Researcher: The target is the archaeal large ribosomal subunit protein uL24.

Target sequence: MVTSSQPRKQRKYRYNAPLHIKSKFMTANLSEDLKKKYSKRSARVIVGDVVKIMRGDHAGTEGKVREVDVKREHVTVEGVSVAKADGKEEARPIHPSNLMITKLNLEDEKRVASLERK

Starting minibinder: SEREERVDRLADRVYNAFRRLERHIRRIPRGREIFYWVLYLKGRIMDMADTYLDYGFSESEFRELVRLVRRFLRLVRRLLRRYGDVSFDEIDLD

Co-folded model of the target and the binder:
């Protein structure tokens, strides 16, 4: 059996994609209703959006986005957690490609303008 | 577990393939779009693997990881053919 020859921590890398490139992938598909309303297929995920998990053990769960981590390309979602060995619940990070936005947080006027542009 | 070993082996393959590419990094133009895609996929795969190992994963998530690993390895292979190995066709010293 081939096992890893490098400890997991030693696989840290010196060459990483710039943050502005990574931020372009922080988008999630819009629900069909939202696609029709805004004539867009996807939008950047922000805190307060309501999303549905599309893949994995939590598929079908809906919840509000709590945190967005562009560097790790993860979000955390209300109601999406795992129990750790010490019994504590820890939010399970989800990549936006596994999400569908079902309700947009429209508090930011700049976002509203961006969604309605074109 | 055996499932976790599979994830770790995939991450190790990606790391080692990038290390091969890294030996020729000075030959790769910094503005090349394909190089940015390789960096992006490497980072995404390593973060996915870490997340899966820390938090668990489903079979569908594992299949997604495999697809991304395959895409990454294809891009690395393309770059190695172009910048990493001196093509026998490009060097005719005799």
């Amino acid at each position: 059996m081939v096992t890893s020859s490098q400890p997991r921590k030693q696989r840290k890398y010196r060459y990483n994609a710039p943050l502005h490139i990574k931020s372009k992938f922080m988008t999630a598909n819009l629900s069909e209703d939202l696609k029709k309303k805004y004539s867009k297929r996807s939008a950047r995920v922000i805190v307060g959006d309501v999303v549905k998990i599309m893949r994995g053990d939590h598929a079908g769960t809906e919840g509000k986005v709590r945190e967005v981590d562009v560097k790790r390309e993860h979000v955390t979602v209300e109601g999406v957690s795992v129990a750790k060995a010490d019994g504590k619940e820890e939010a399970r990070p989800i990549h936006p490609s596994n999400l569908m936005i079902t309700k947009l947080n429209l508090e930011d006027e700049k976002r509203v303008a961006s969604l309605e542009r074109k | 577990s055996e499932r976790e070993e599979r994830v770790d082996r995939l991450a190790d393959r990606v790391y080692n393939a990038f290390r091969r590419l890294e030996r020729h990094i000075r030959r790769i133009p910094r503005g090349r779009e394909i190089f940015y895609w390789v960096l992006y996929l490497k980072g995404r795969i390593m973060d996915m693997a870490d997340t899966y190992l820390d938090y668990g994963f489903s079979e569908s998530e594992f299949r997604e990881l495999v697809r991304l690993v395959r895409r990454f390895l294809r891009l690395v292979r393309r770059l190695l053919r172009r910048y990493g190995d001196v093509s026998f066709d490009e060097i005719d010293l005799d």

Modeller: All structures and binding effects here are model predictions, so experiments might show something different.

Researcher: Glu64, on the binder's third helix, packs against the target's Arg55 and forms a salt bridge with it. What would you expect from E64Y?

Modeller: Weaker binding, likely, so the starting design remains the incumbent. Tyr64 hydrogen-bonds to the target's Ser97, which apparently cannot compensate for the lost charge pair.

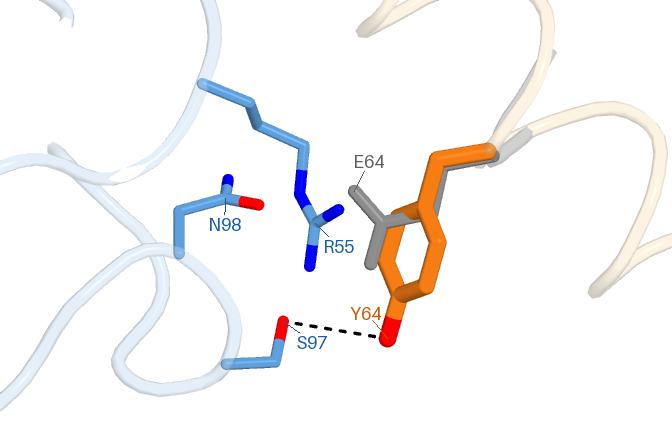
E64Y near target Arg55, Ser97 and Asn98, with the old side chain gray, the new one orange and target residues blue. Dashes in these pictures mark polar contacts in a single prediction; the text counts only contacts that most of the models share.

Researcher: Ser60, on the same helix, only grazes the target's Arg55 and Gly56. Is S60D good or bad news?

Modeller: Good news for predicted binding, and this candidate becomes the incumbent. Asp60 packs on Arg55 and hydrogen-bonds to the Gly56 backbone. A short acid probably suits this positively charged loop.

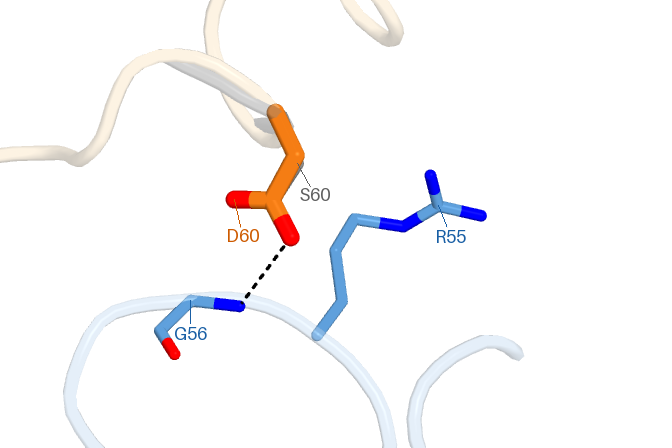
S60D beside target Arg55 and Gly56.

Researcher: Asp50, on the second helix, holds the target's Arg8 through packing, a salt bridge and a backbone hydrogen bond. Would D50Y mature affinity?

Modeller: No, predicted affinity erodes sharply, and no reliable binding arrangement emerges. A bulky, neutral ring presumably cannot replace the acid's pairing with arginine.

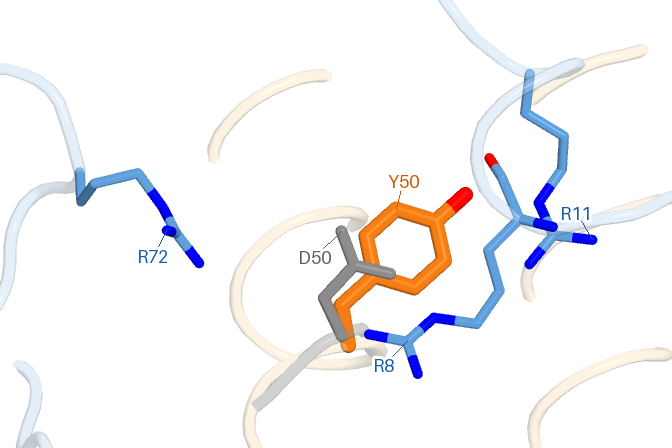
D50Y laid onto the earlier design's pose, with target Arg8, Arg11 and Arg72.

Researcher: Asp12, on the first helix, makes a salt bridge with the target's Arg11. Rate D12N as positive, negative or null for affinity.

Modeller: Null, most likely, so the incumbent stays. Asn12 hydrogen-bonds to Arg11 and to the backbone of the target's Gln6, which it also packs against. These contacts seem to offset the missing charge.

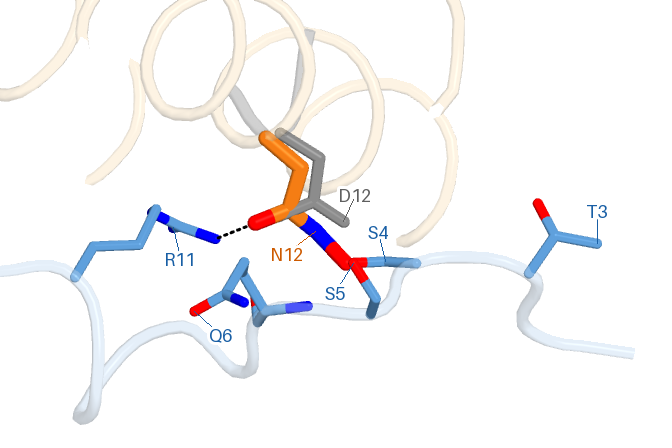
D12N among target Ser4, Ser5, Gln6 and Arg11.

Researcher: Tyr55, ending the second helix, lies against the target's Lys84, Glu90, Arg92 and Pro93, and hydrogen-bonds to Glu90. Does Y55A hold the target more firmly than the incumbent does?

Modeller: No, far less firmly by prediction, with no trustworthy placement of the binder. Alanine lacks both ring and hydroxyl, so an anchor is probably gone.

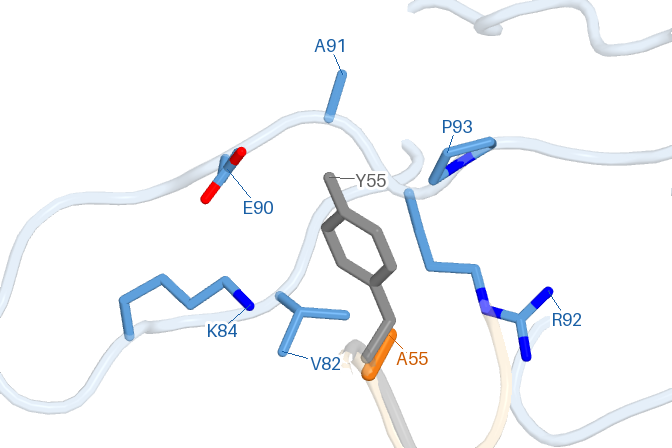
Y55A laid onto the earlier design's pose, with target Lys84, Glu90, Arg92 and Pro93.

Researcher: The binder's Phe18, in the first helix, rests on the target's Tyr15. Lys42, in the second, packs on target Tyr13 and hydrogen-bonds to Asn16 and the Tyr15 backbone. What would you expect from F18Y+K42G?

Modeller: Much weaker binding, likely. Tyr18 keeps the ring contact, while Gly42 hardly reaches the target. Glycine removes the hydrogen bonds and may loosen the helix, but neither mutation is isolated.

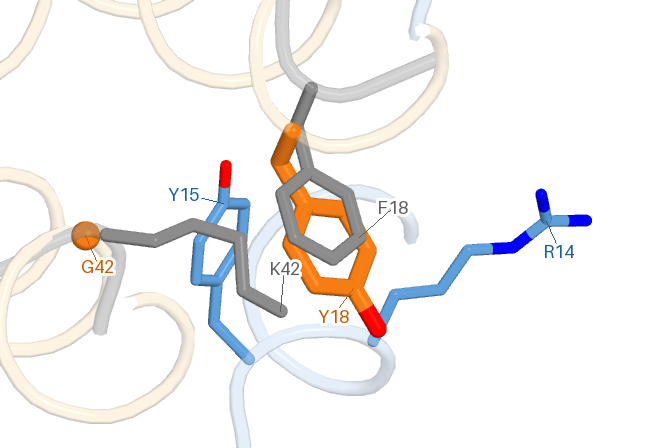
F18Y+K42G near target Arg14 and Tyr15, with the old binder laid onto the new pose.

Researcher: Asp8, in the first helix, pairs with the target's Arg11. Is D8E good or bad news?

Modeller: Neither, as modelled, and it isn't carried forward. Glu8 retains the salt bridge and adds packing on target Thr3 and Ser4. Either acid's length seems to serve.

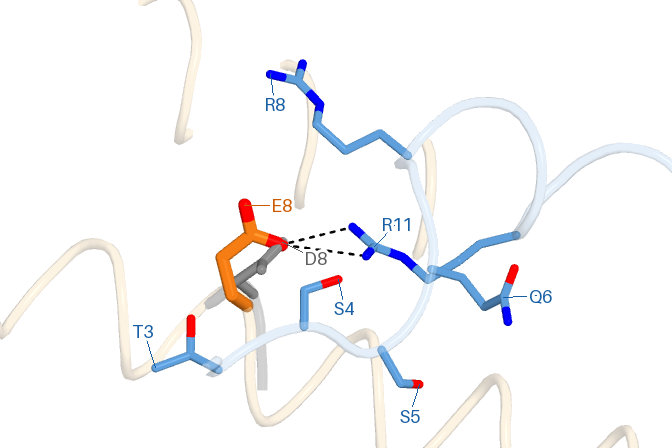
D8E beside target Thr3, Ser4 and Arg11.

Researcher: Arg44, midway along the second helix, packs on the target's His95 and hydrogen-bonds to Ser97. Would R44E mature affinity?

Modeller: No, predicted affinity drops steeply, and the binder's position becomes uncertain. The target's Glu73 is nearby and may repel another acid.

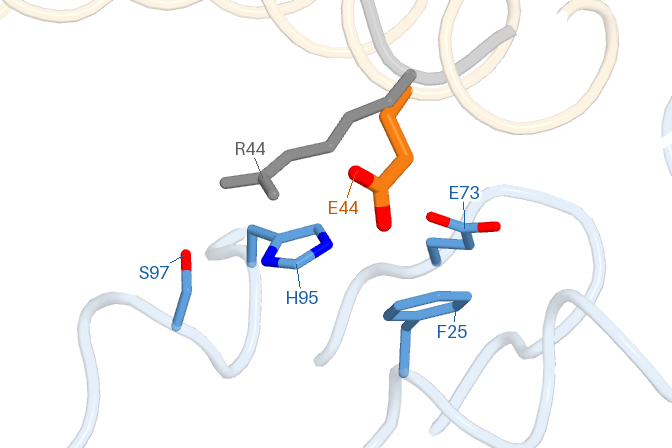
R44E laid onto the earlier design's pose, with target Glu73, His95 and Ser97.

Researcher: Leu39, on that helix, sits against the target's Tyr15, Asn16 and Ala17. How do you rate L39V?

Modeller: Strongly negative, most likely. Val39 reaches only Tyr15, and the binder's Lys42 loses its hydrogen bond to that residue's backbone. Valine is probably too short to cover this loop.

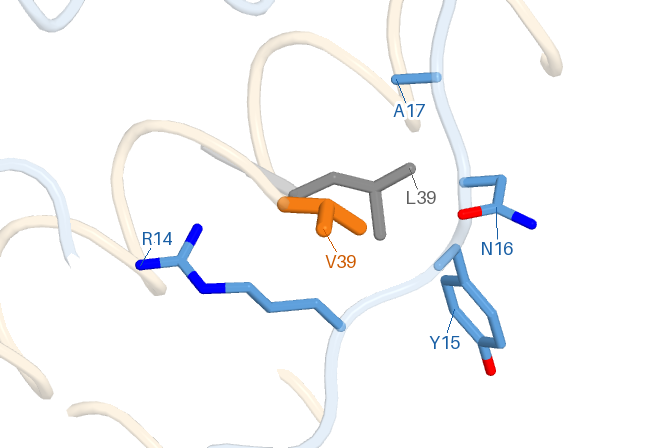
L39V beside target Tyr15, Asn16 and Ala17.

Researcher: The incumbent's Asp60 contacts the target's Arg55 and the Gly56 backbone. Does D60Q leave the target more firmly bound?

Modeller: No, much less firmly in the prediction, which finds no convincing complex. Glutamine is both longer and uncharged, and either difference could matter.

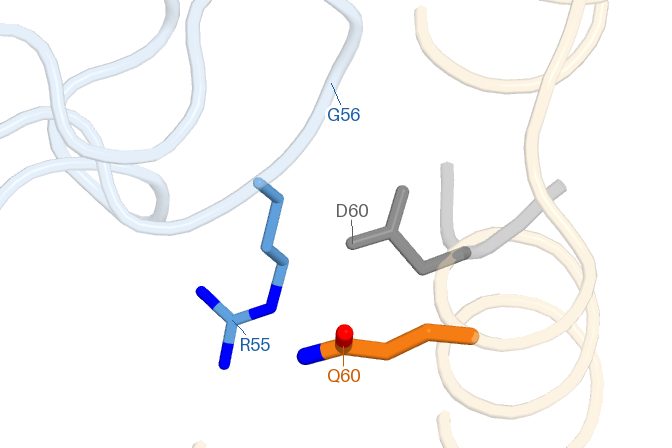
D60Q near target Arg55 and Gly56.

Researcher: The binder's Ala11, in the first helix, packs on the target's Arg11, and Glu64 pairs with target Arg55. What would you expect from A11S+E64D?

Modeller: Roughly unchanged binding, so the incumbent stands. Ser11 only brushes Arg11, while Asp64 preserves the salt bridge. That fits a preference for an acid at 64, though the two effects could mask each other.

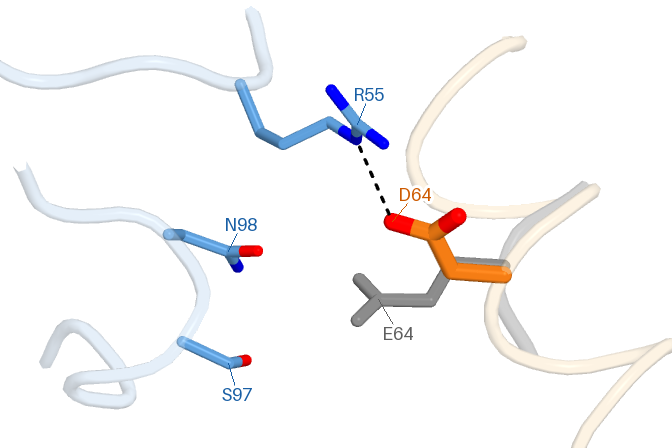
E64D, from A11S+E64D, near target Arg55, Ser97 and Asn98.

Researcher: Lys42 engages the target's Tyr13, Tyr15 and Asn16, and Asp50 its Arg8. Is K42E+D50K good or bad news?

Modeller: Bad news for predicted binding. Neither new side chain keeps a stable contact, and the binder's Asp54 also loses its salt bridge to Arg8. Lys50 may repel that arginine, while Glu42 cannot donate lysine's hydrogen bonds. Their shares of the loss are unknown.

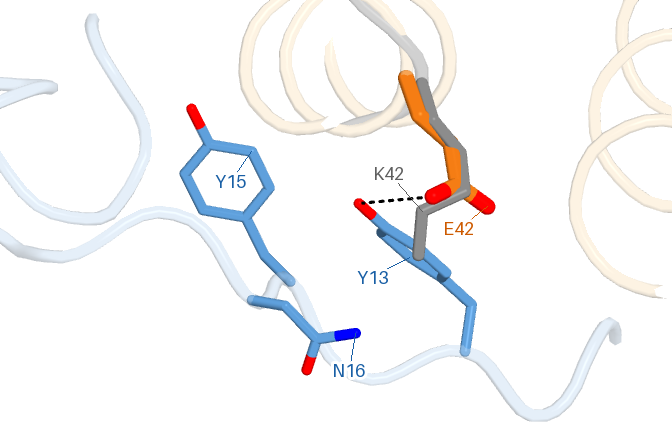
K42E, from K42E+D50K, near target Tyr13, Tyr15 and Asn16.

Researcher: Back to Asp60, with its hydrogen bond to the target's Gly56 and packing on Arg55. Would D60E mature affinity?

Modeller: No, predicted affinity erodes heavily. Glu60 still touches Arg55 but loses the hydrogen bond, and the binder's Glu61 and Glu64 stop packing on Arg55. With glutamine also disfavored, charge alone looks insufficient: the side chain probably needs to be short.

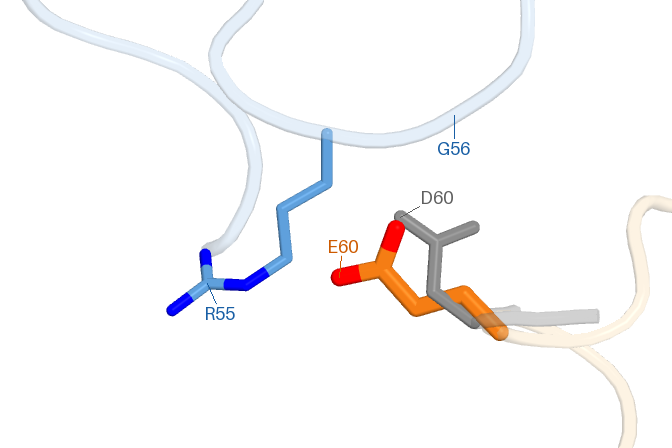
D60E beside target Arg55 and Gly56.

Researcher: Asp47, on the second helix, forms a salt bridge with the target's Arg72. How do you rate D47H?

Modeller: Positive, most likely, and it joins S60D in the new incumbent. His47 packs on target Arg72 and Glu73 and hydrogen-bonds to the Lys71 backbone. A polar ring may fit this mixed-charge stretch better than an acid does.

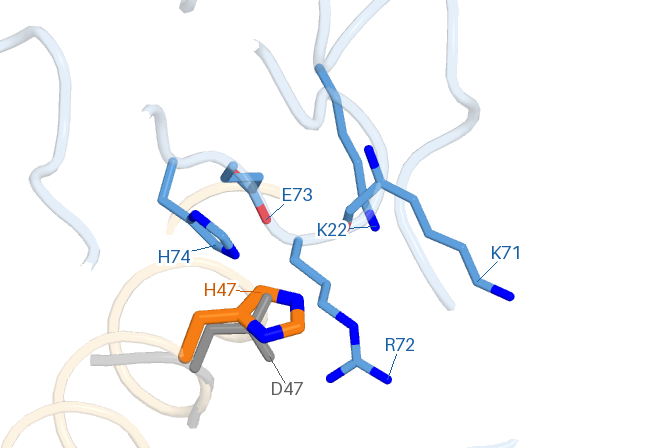
D47H against target Lys71, Arg72 and Glu73.

Researcher: Asp12 pairs with the target's Arg11, and Arg44 contacts its His95 and Ser97. Does D12N+R44M hold the target more firmly than the incumbent does?

Modeller: Yes, more firmly by prediction, and both mutations are kept. Asn12 packs on target Ser5 and Gln6, hydrogen-bonding to Arg11 and the Gln6 backbone. Met44 packs on target Pro96 and makes a backbone hydrogen bond with Glu73, while the binder's Tyr36 and Tyr40 gain contacts around target Phe25. D12N alone changed little earlier, which points toward the nonpolar methionine, although R44M is never seen by itself.

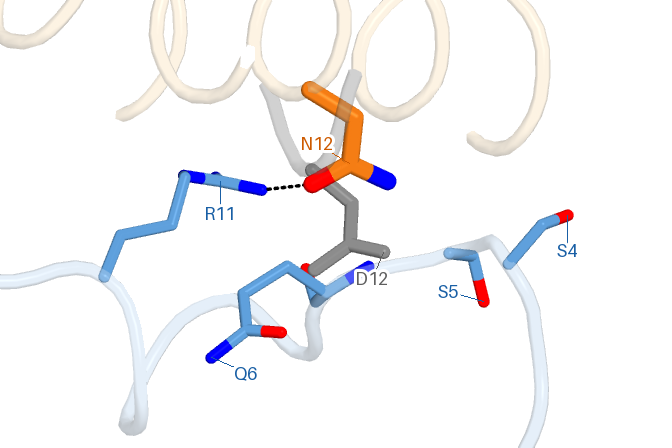
D12N, from D12N+R44M, among target Ser5, Gln6 and Arg11.

Researcher: Thr51, on the second helix, packs on the target's Pro93 and His95 and hydrogen-bonds to the latter. What would you expect from T51Y?

Modeller: Far weaker binding, likely, with no dependable docking. Tyrosine is probably too large for the space threonine occupies.

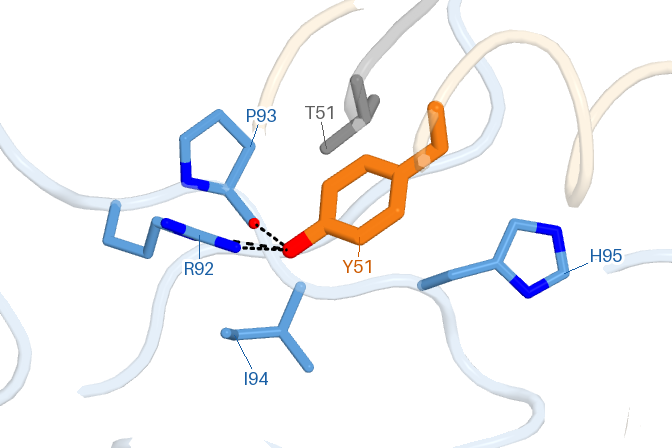
T51Y near target Pro93 and His95.

Researcher: Also on that helix, Tyr40 packs on the target's Lys22, Phe25, Met26 and Glu73 and hydrogen-bonds to the Phe25 backbone. Tyr52 just skims target Arg92 and Asn98. Is Y40F+Y52R good or bad news?

Modeller: Very bad news for predicted binding, and no credible complex forms. Phe40 lacks the hydrogen-bonding hydroxyl, and Arg52 puts positive charge near Arg92. Either could be responsible.

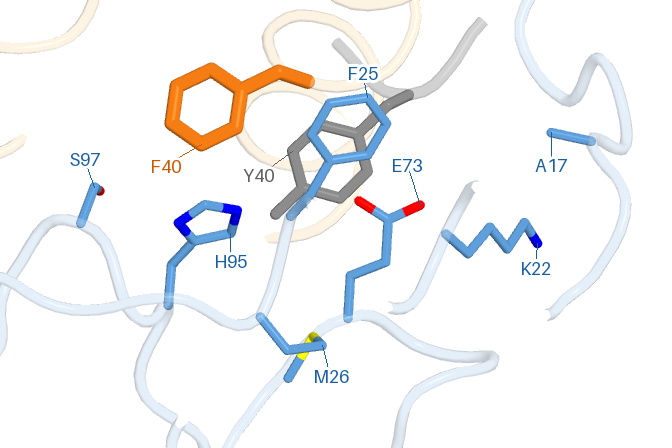
Y40F, from Y40F+Y52R, near target Lys22, Phe25, Met26 and Glu73.

Researcher: Take Tyr52 alone, with its slight contact with the target's Arg92 and Asn98. Would Y52W mature affinity?

Modeller: No, predicted affinity falls a long way. Trp52 touches those residues just as lightly, so its own contacts don't explain the drop. Elsewhere, the binder's Tyr36, Lys42 and His47 each lose an interaction, perhaps because the larger ring disturbs helix packing.

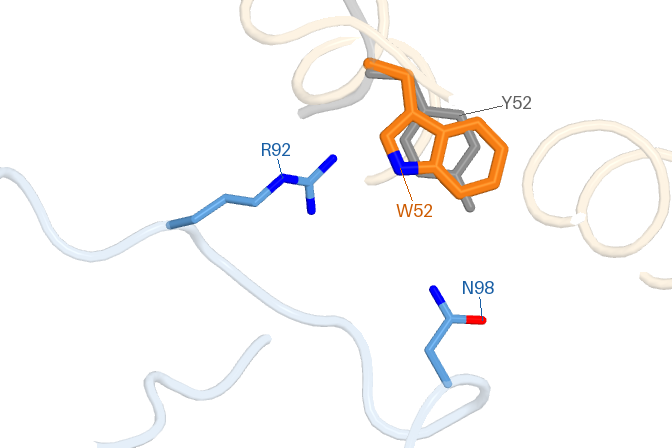
Y52W near target Arg92 and Asn98.

Researcher: Glu64 now packs on the target's Arg55 and Ser97, keeping its salt bridge to the arginine. How do you rate E64V?

Modeller: Strongly negative, most likely. Val64 retains only the packing on Arg55. Tyrosine also loses ground here, whereas the candidate with aspartate holds level, so the charge pair probably matters.

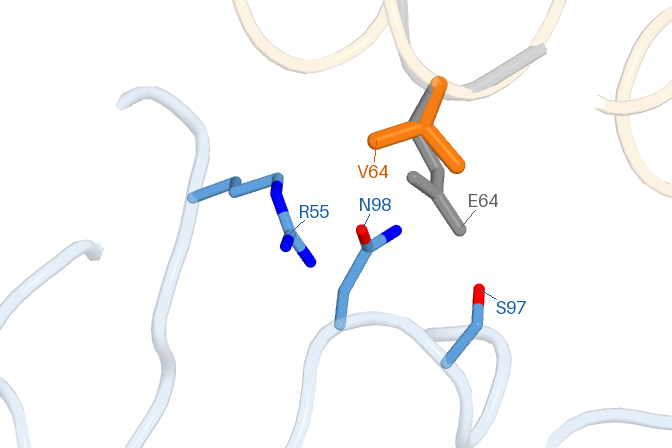
E64V near target Arg55, Ser97 and Asn98.

Researcher: Which design comes out best?

Modeller: The one carrying D12N+R44M+D47H+S60D. It is predicted to bind far better than the starting design, with a confidently modelled interface.

Final sequence: SEREERVDRLANRVYNAFRRLERHIRRIPRGREIFYWVLYLKGMIMHMADTYLDYGFSEDEFRELVRLVRRFLRLVRRLLRRYGDVSFDEIDLD

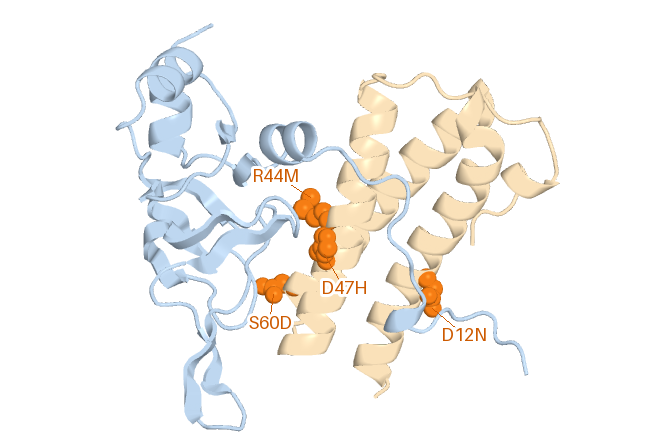
The whole final complex, with the target pale blue, the binder pale orange and side chains that differ from the start as orange spheres.

Researcher: What does this target want from a binder?

Modeller: The predictions favor acids facing its arginines: binder Asp50 and Asp54 at Arg8, either acid at 8 for Arg11, and an acid at 64 for Arg55. Position 60 prefers aspartate specifically, within reach of the target's Gly56 backbone. Not every salt bridge is needed, since asparagine serves at 12 and histidine does better at 47.

The binder's second helix carries much of the interface. There the predictions favor leucine at 39 against the target's Tyr15 loop, a small polar threonine at 51, and tyrosine at 55 over target Arg92 and Pro93. Tyr40, Lys42 and Met44 also look useful, though that evidence comes from paired mutations.

They argue against shrinking 39 or 55, enlarging 51 or 52, lengthening 60, placing glutamate at 44, or removing the negative charge at 50 or 64.